The binder covers a surface of a sunflower (Helianthus annuus) B3-domain family transcription factor made of neighbouring strands, an acidic turn and the side of a helix. Exposed hydrophobic side chains lie among lysines and aspartates there.

Target sequence: MDPNNNAHSLLKLIKDYDPIFLEIPYDFATLFWGEQLPYDQSLKIIDDDLSWVVRVKRNMSGPVLGDGLTKVVRDSGLKNNDYLLLKAIGPSTLYLSVFKSCIF

Starting antibody Fv: VH: EVKLVESGGGLVKPGGSLKLSCAASGFTFSSYRMSWVRQTPEKRLEWVATISKSGSKQYSLDSVKGRFTFFRDNARNTLYLQMSSLRSEDTAMYFCSRGSGFIPFVYWGQGTLVTVSS VL: DVLMTQTPLSLPVGLGDQASISCRSSQSLQEFNGINDLEWYLQKPGQSPKLLIYKASNRASGVPDRFSGSGSGTDFTLKISRVEAEDLGVYYCFQNFDPPHTFGGGTKLEIK

The predicted pose of the binder on its target:
Amino acid sequence: MDPNNNAHSLLKLIKDYDPIFLEIPYDFATLFWGEQLPYDQSLKIIDDDLSWVVRVKRNMSGPVLGDGLTKVVRDSGLKNNDYLLLKAIGPSTLYLSVFKSCIF
Amino acid sequence: EVKLVESGGGLVKPGGSLKLSCAASGFTFSSYRMSWVRQTPEKRLEWVATISKSGSKQYSLDSVKGRFTFFRDNARNTLYLQMSSLRSEDTAMYFCSRGSGFIPFVYWGQGTLVTVSS
Amino acid sequence: DVLMTQTPLSLPVGLGDQASISCRSSQSLQEFNGINDLEWYLQKPGQSPKLLIYKASNRASGVPDRFSGSGSGTDFTLKISRVEAEDLGVYYCFQNFDPPHTFGGGTKLEIK
């Protein structure tokens, strides 16, 4: 894996009006999975010692995390303008971090 | 030795409230996720909730969301389940359980009985 | 939600016989890495459930090697090669794949 931390992370801003899914940048996808993208496969998102399953789907822009991410947002208490960060810690495992918004 | 002891069960009317406790000993409580599992009178087992090591994260059955509050006191080595708006289908033996890694139910308590009846 | 179906509901056996219990899930329990998030629990009469098998085929600590778990995806089996009296009780499968997590309905192992 590339030691660059940004290449191993996916960031999503939570908006109440958006469907909950996350586009996977091509650079992340190829570094993490190579040329064989895991469409329709399940990945595990972990936070501390809890876990959820999400599926990799295909859309017009490429691979996305979609199925299952809504439960992650709900169970993690994420609200509008919060961020979630997913860090690859294995080929099928992403570690979750939550960043609460600041009021300016 | 790992020991989990549930208490606080009893008879309550529909719409009532009850607080269950699970006292833990024999391990570092704050290092393990904890779960509630219930067994209905028909002997079916039903996972109710799991709470993370720190108590900061949890997930639960949809049917208990908004009615049951799950929390832990790591300083007192105790897991809690606050139940409200109880229904007859909540009648069950309630077990607490300690996980290990991502396996949720490695050790179990003896259970405490909750009966919801008019 | 993932539905778990166990068969048979009741399994009378003689001591020393083999026993086989089936568990089927409404969705695959297999992760990308090939791991199946399926557990087996035994509840002996008057006792709390105890873990027997995790990740479909791994015996928990202290579980005799006469117990074996197998299967993948949606079909799983628990086998007991030589049933002993201490094995009697109700066996439950459990999916640890995706919340809400669910148990099978149970299989009662009893003496003929």

Numbering runs sequentially along each chain, and binder residues are marked heavy or light. Every structure and every verdict on binding comes from computation, not measurement.

At the start, the heavy chain meets target D47, D48, D49 and L50, while the light chain covers target K44, V53 and K71. Each variant is compared with the parent sequence, the best design up to that point.

## Variant 1: CDR-H1

Heavy Y32G is predicted to strengthen binding and is carried forward. Tyrosine and glycine both only graze target D49. Nearby, heavy S52 and S54 gain hydrogen bonds to target D48, while heavy R33 stops resting against target D49. Glycine may let the loops settle differently around the acidic turn.

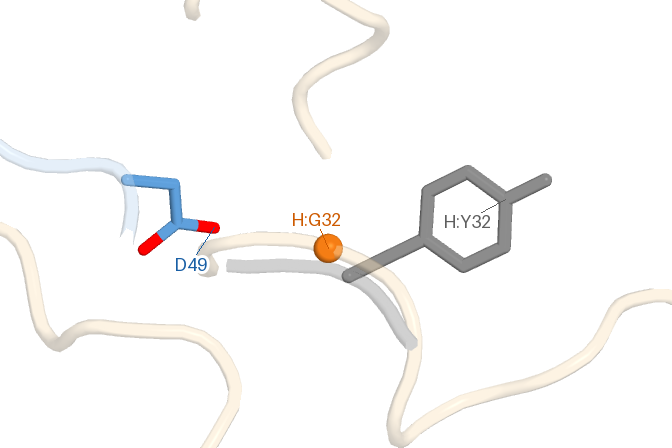
Heavy Y32G beside target D49, with the old side chain gray, the new one orange and target residues blue. Each close-up shows one of several predicted models, with close polar atoms joined by dashes; the text follows the consensus of the predictions, so the two can differ.

## Variant 2: CDR-L1

Light F32Y sharply reduces predicted binding. The phenylalanine lies against target P38, Q41 and S92, and with tyrosine the antibody cannot be placed reliably. The added hydroxyl seems poorly accommodated in this sequence context, though the contacts do not show why.

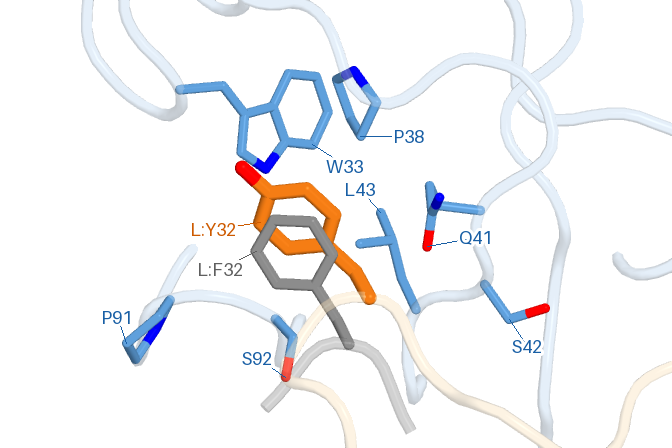
Light F32Y among target residues including P38, Q41 and S92.

## Variant 3: CDR-H2

With heavy I51D and K57P, the modelled interaction gets much weaker. Heavy I51 only brushes target L50, but heavy K57 forms a salt bridge with target D47. No dependable complex emerges. Removing a positive charge and adding a negative one near aspartates could be responsible, as could proline's backbone constraint.

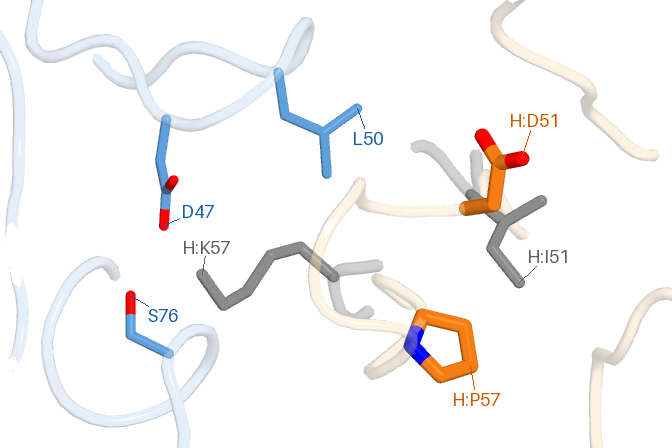
Heavy I51D and K57P with target D47, L50 and S76.

## Variant 4: CDR-L1

Light E31I and D37F together improve predicted binding, and both enter the parent sequence. Two salt bridges to target K44 give way to packing against that lysine, and light I31 also reaches target S42. Lysine has a long hydrocarbon stem, and covering it may be worth more here than pairing its charge.

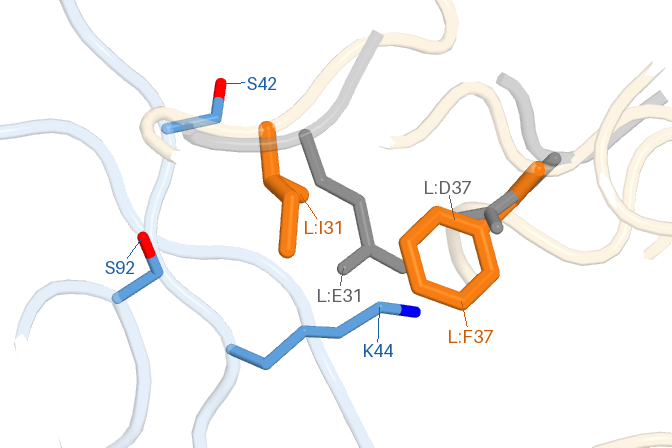
Light E31I and D37F with target S42, K44 and S92.

## Variant 5: CDR-L3

Light H101Y is predicted to weaken binding. The histidine has no consistent target contact, and tyrosine merely skims target S51. Meanwhile heavy T50 loses its packing against target L50, suggesting that the larger ring disturbs its neighbours.

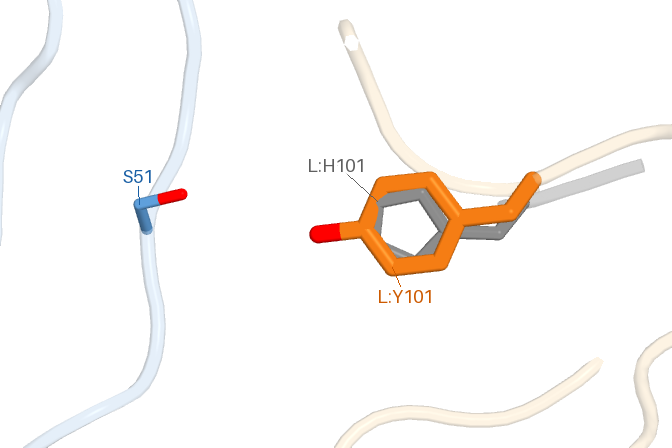
Light H101Y near target S51.

## Variant 6: CDR-H2 and CDR-L1

Pairing heavy K57Y with light F32Y greatly impairs predicted binding. In the parent sequence, heavy K57 pairs with target D47, while light F32 sits against target P38, Q41 and L43 and shares a backbone hydrogen bond with target S42. The variant has no trustworthy placement, and either edit could be the cause.

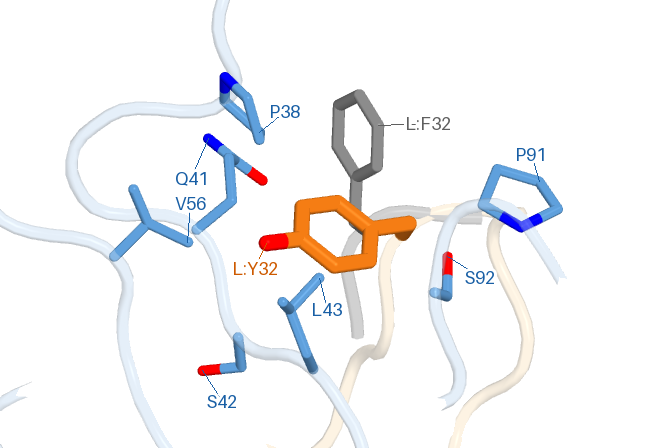
Light F32Y with target residues including P38, Q41, S42 and L43.

## Variant 7: CDR-L3

Light F97W makes the modelled interaction far weaker. Tryptophan keeps the packing against target S42 and V53 and the backbone hydrogen bond to target K44. However, light I31, F32 and N33 lose interactions with target K44, S42 and S92, respectively. The bigger ring may displace CDR-L1, whose new contacts apparently do not compensate.

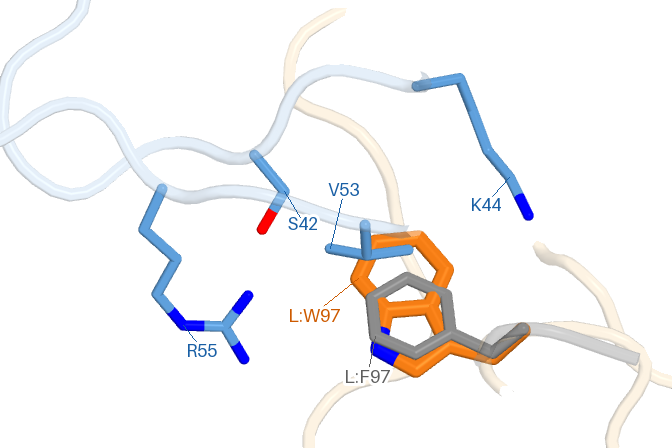
Light F97W with target S42, K44, V53 and R55.

## Variant 8: CDR-H3 and CDR-L1

Heavy F102W with light Q30P and F32I is predicted to weaken binding severely. Beforehand, heavy F102 contacts target I46, light Q30 grazes target S42, and the light F32 ring covers target P38, Q41 and L43. Losing that ring is a plausible cost, but without a credible complex the three effects cannot be separated.

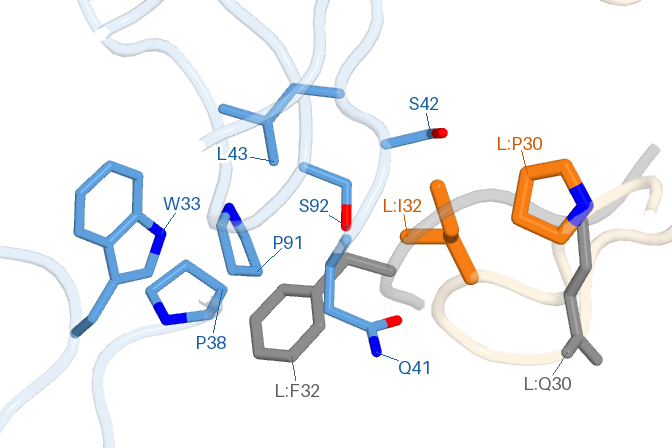
Light Q30P and F32I with target residues including P38, Q41 and S42.

## Variant 9: CDR-H2 and CDR-L1

With heavy S52G, light F32Y and light N33D, the modelled interaction gets stronger, and all three edits are kept. Light Y32 retains the backbone bond to target S42 and trades contact with target L43 for W33 and P91. Light D33 adds a backbone hydrogen bond to target S92. Heavy G52 gives up serine's bond to target D48, but heavy K53 now bonds to that residue's backbone, and heavy R33 gains a salt bridge with target D49.

The same tyrosine appears in two much poorer variants, so its value seems to depend on context. The adjacent aspartate may help seat it, though no variant isolates this.

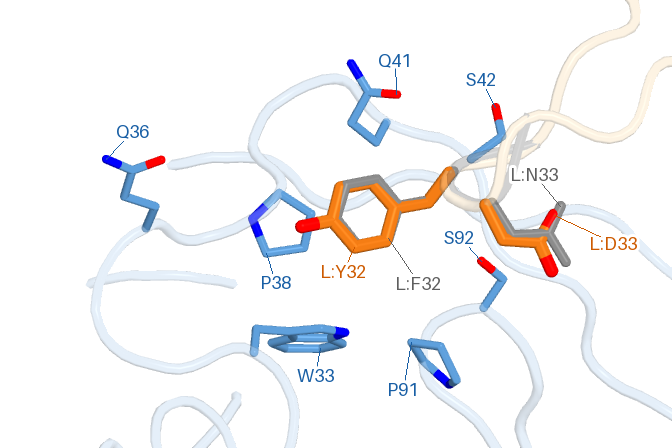
Light F32Y and N33D with target residues including W33, P38, P91 and S92.

## Variant 10: CDR-L1 and CDR-L3

Light F37L and F97E leave predicted binding greatly reduced. The original rings cover target K44, S42 and V53, and without them no reliable arrangement is found. Leucine offers less surface, and glutamate probably suits the nonpolar valine poorly.

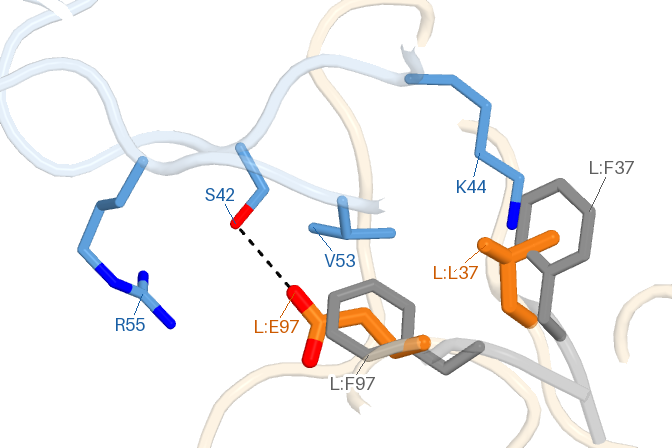
Light F37L and F97E with target S42, K44, V53 and R55.

## Variant 11: CDR-L1

Light I31P is predicted to impair binding severely. Isoleucine lies against target S42, K44 and S92, whereas proline meets target S9, L10, L11 and L85 in a different docking arrangement. Proline may prevent the loop shape that fits the original site.

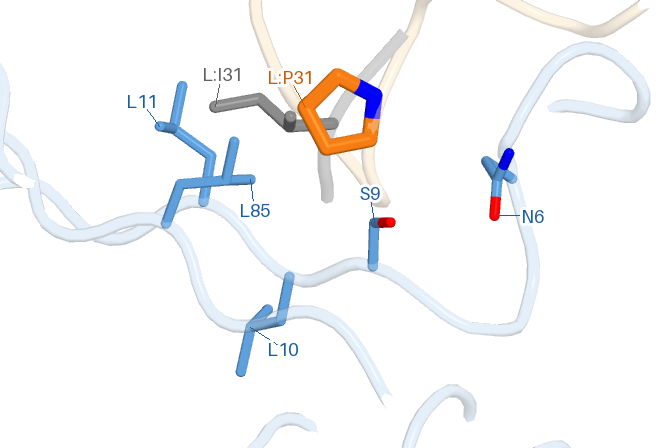
Light I31P with target N6, S9, L10, L11 and L85.

## Variant 12: CDR-H1, CDR-H2 and CDR-L3

Combining heavy R33G and S54T with light D98E reduces predicted binding. Heavy G33 keeps the backbone bond to target D49 but loses the salt bridge and packing, and heavy T54 loses the hydrogen bonds to target D48. Light E98 still touches target V53, without the bond to its backbone or the salt bridge to target K71. Any of these losses could contribute.

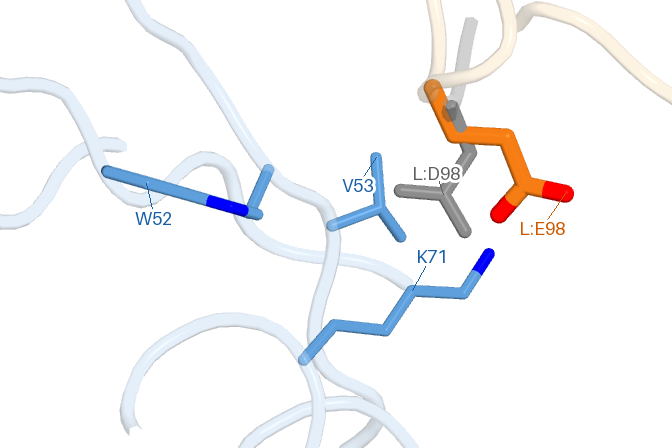
Light D98E with target W52, V53 and K71.

## Variant 13: CDR-L1 and CDR-L3

After light I31F, D33S and P100K, the modelled interaction is much weaker. Light I31 and D33 previously meet target S92, and light P100 sits at the edge of target K71. The new placement is uncertain, but a bulky ring in CDR-L1 and a lysine near another lysine are both possible liabilities.

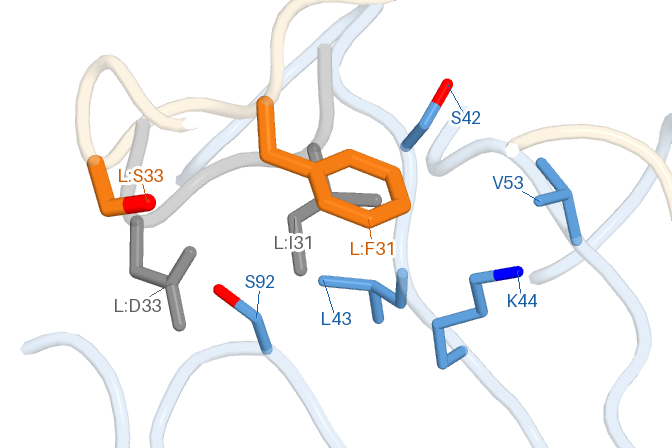
Light I31F and D33S with target residues including S42, K44 and S92.

## Variant 14: CDR-H2 and CDR-L1

Heavy K57T with light I31L is predicted to weaken binding. Threonine replaces the salt bridge to target D47 with a hydrogen bond and shifts its packing to target L50 and W52. Leucine keeps isoleucine's partners and adds target L43. The lost charge pair may outweigh these additions, especially as heavy K53 also loses its backbone bond with target D48.

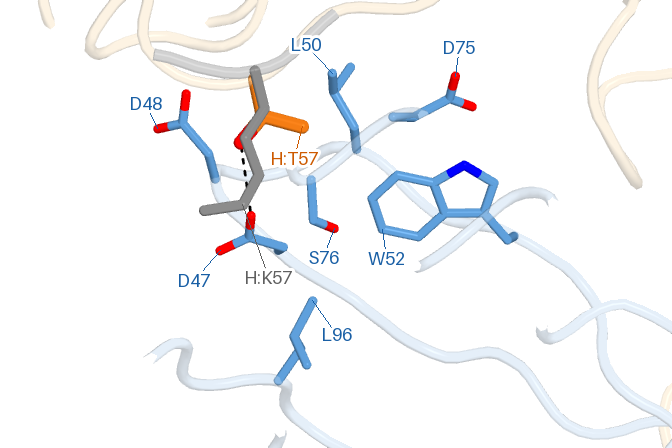
Heavy K57T with target residues including D47, L50 and W52.

## Variant 15: CDR-H1 and CDR-H2

Heavy G32K and T50Y cause a large drop in predicted binding. The lysine finds no stable partner where glycine brushes target D49, and tyrosine contacts target L50 as threonine does. Heavy R33 loses its salt bridge to target D49, and heavy K53 its hold on target D48, so added bulk may unseat the loops from the turn.

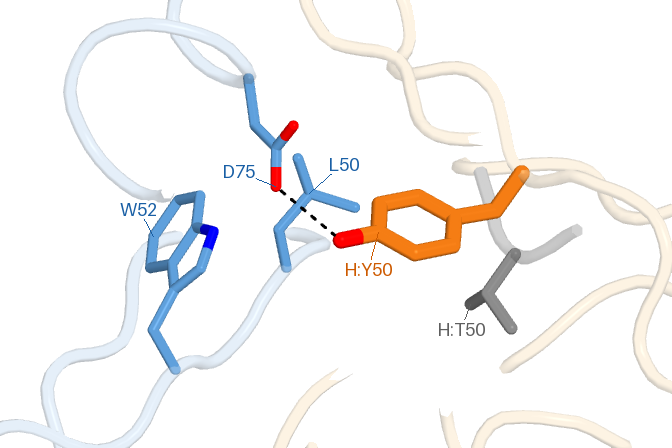
Heavy T50Y with target L50, W52 and D75.

## Variant 16: CDR-H2

Heavy Y59W is predicted to weaken binding greatly. Tyrosine rests against target L50 and W52 and hydrogen-bonds to the backbone of target S51, while tryptophan only skims target D75. Heavy R33 also loses its contacts with target D49. Tyrosine's size and hydroxyl both appear suited to this spot.

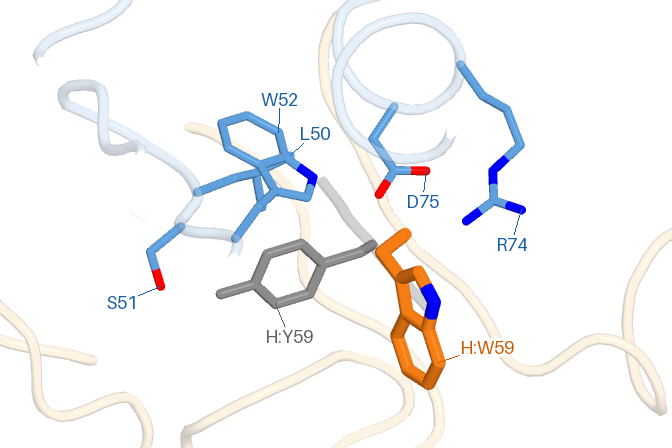
Heavy Y59W with target residues including L50, S51, W52 and D75.

## Variant 17: CDR-L1 and CDR-L3

With light D33Y, D98N and P100V, predicted binding falls steeply. In the parent sequence, light D33 bonds to target S92, light D98 pairs with target K71, and light P100 barely reaches that lysine. No convincing complex results. Neutralizing the lysine's partner or crowding target S92 could explain this.

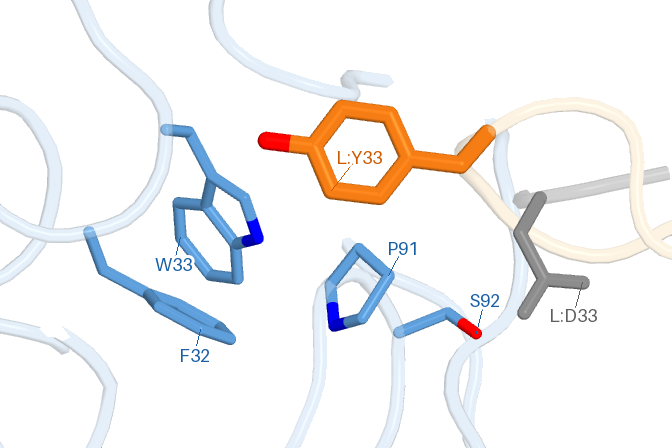
Light D33Y with target F32, W33, P91 and S92.

## The resulting design

Variant 9 is the best overall, with predicted binding far stronger than at the start. It carries heavy Y32G and S52G, and light E31I, F32Y, N33D and D37F.

Final sequence: VH: EVKLVESGGGLVKPGGSLKLSCAASGFTFSSGRMSWVRQTPEKRLEWVATIGKSGSKQYSLDSVKGRFTFFRDNARNTLYLQMSSLRSEDTAMYFCSRGSGFIPFVYWGQGTLVTVSS VL: DVLMTQTPLSLPVGLGDQASISCRSSQSLQIYDGINFLEWYLQKPGQSPKLLIYKASNRASGVPDRFSGSGSGTDFTLKISRVEAEDLGVYYCFQNFDPPHTFGGGTKLEIK

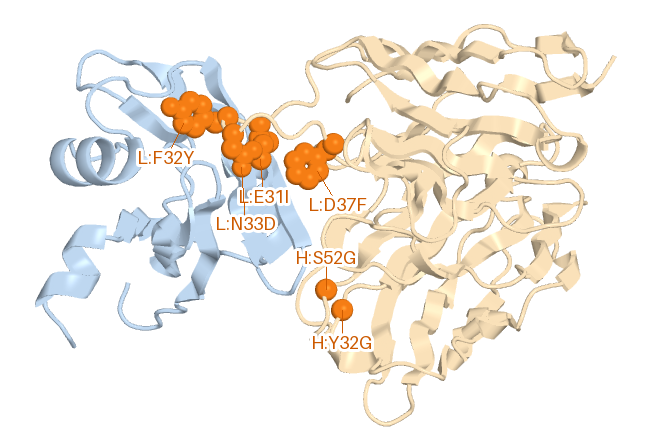
The final complex, with the target pale blue, the binder pale orange and side chains that differ from the start as orange spheres.

At the target's acidic turn, the predictions favor positive and hydrogen-bonding partners: heavy R33 for target D49, heavy K57 for target D47, and heavy K53 and S54 for target D48. Glycines at heavy 32 and 52 accompany that fit, and heavy Y59 covers target L50 and W52.

Around target S42, K44 and V53, they favor hydrophobic packing from light I31, F37 and F97, with light D98 pairing with target K71. Light 32 suits an aromatic ring, although tyrosine is favored only in the combination that includes light D33 and heavy G52.

The predictions argue against tryptophan at heavy 59 or light 97, proline at light 31 and tyrosine at light 101. Removing the charged partners of target D47, D49 or K71 also looks unfavorable, though that evidence comes only from combined edits.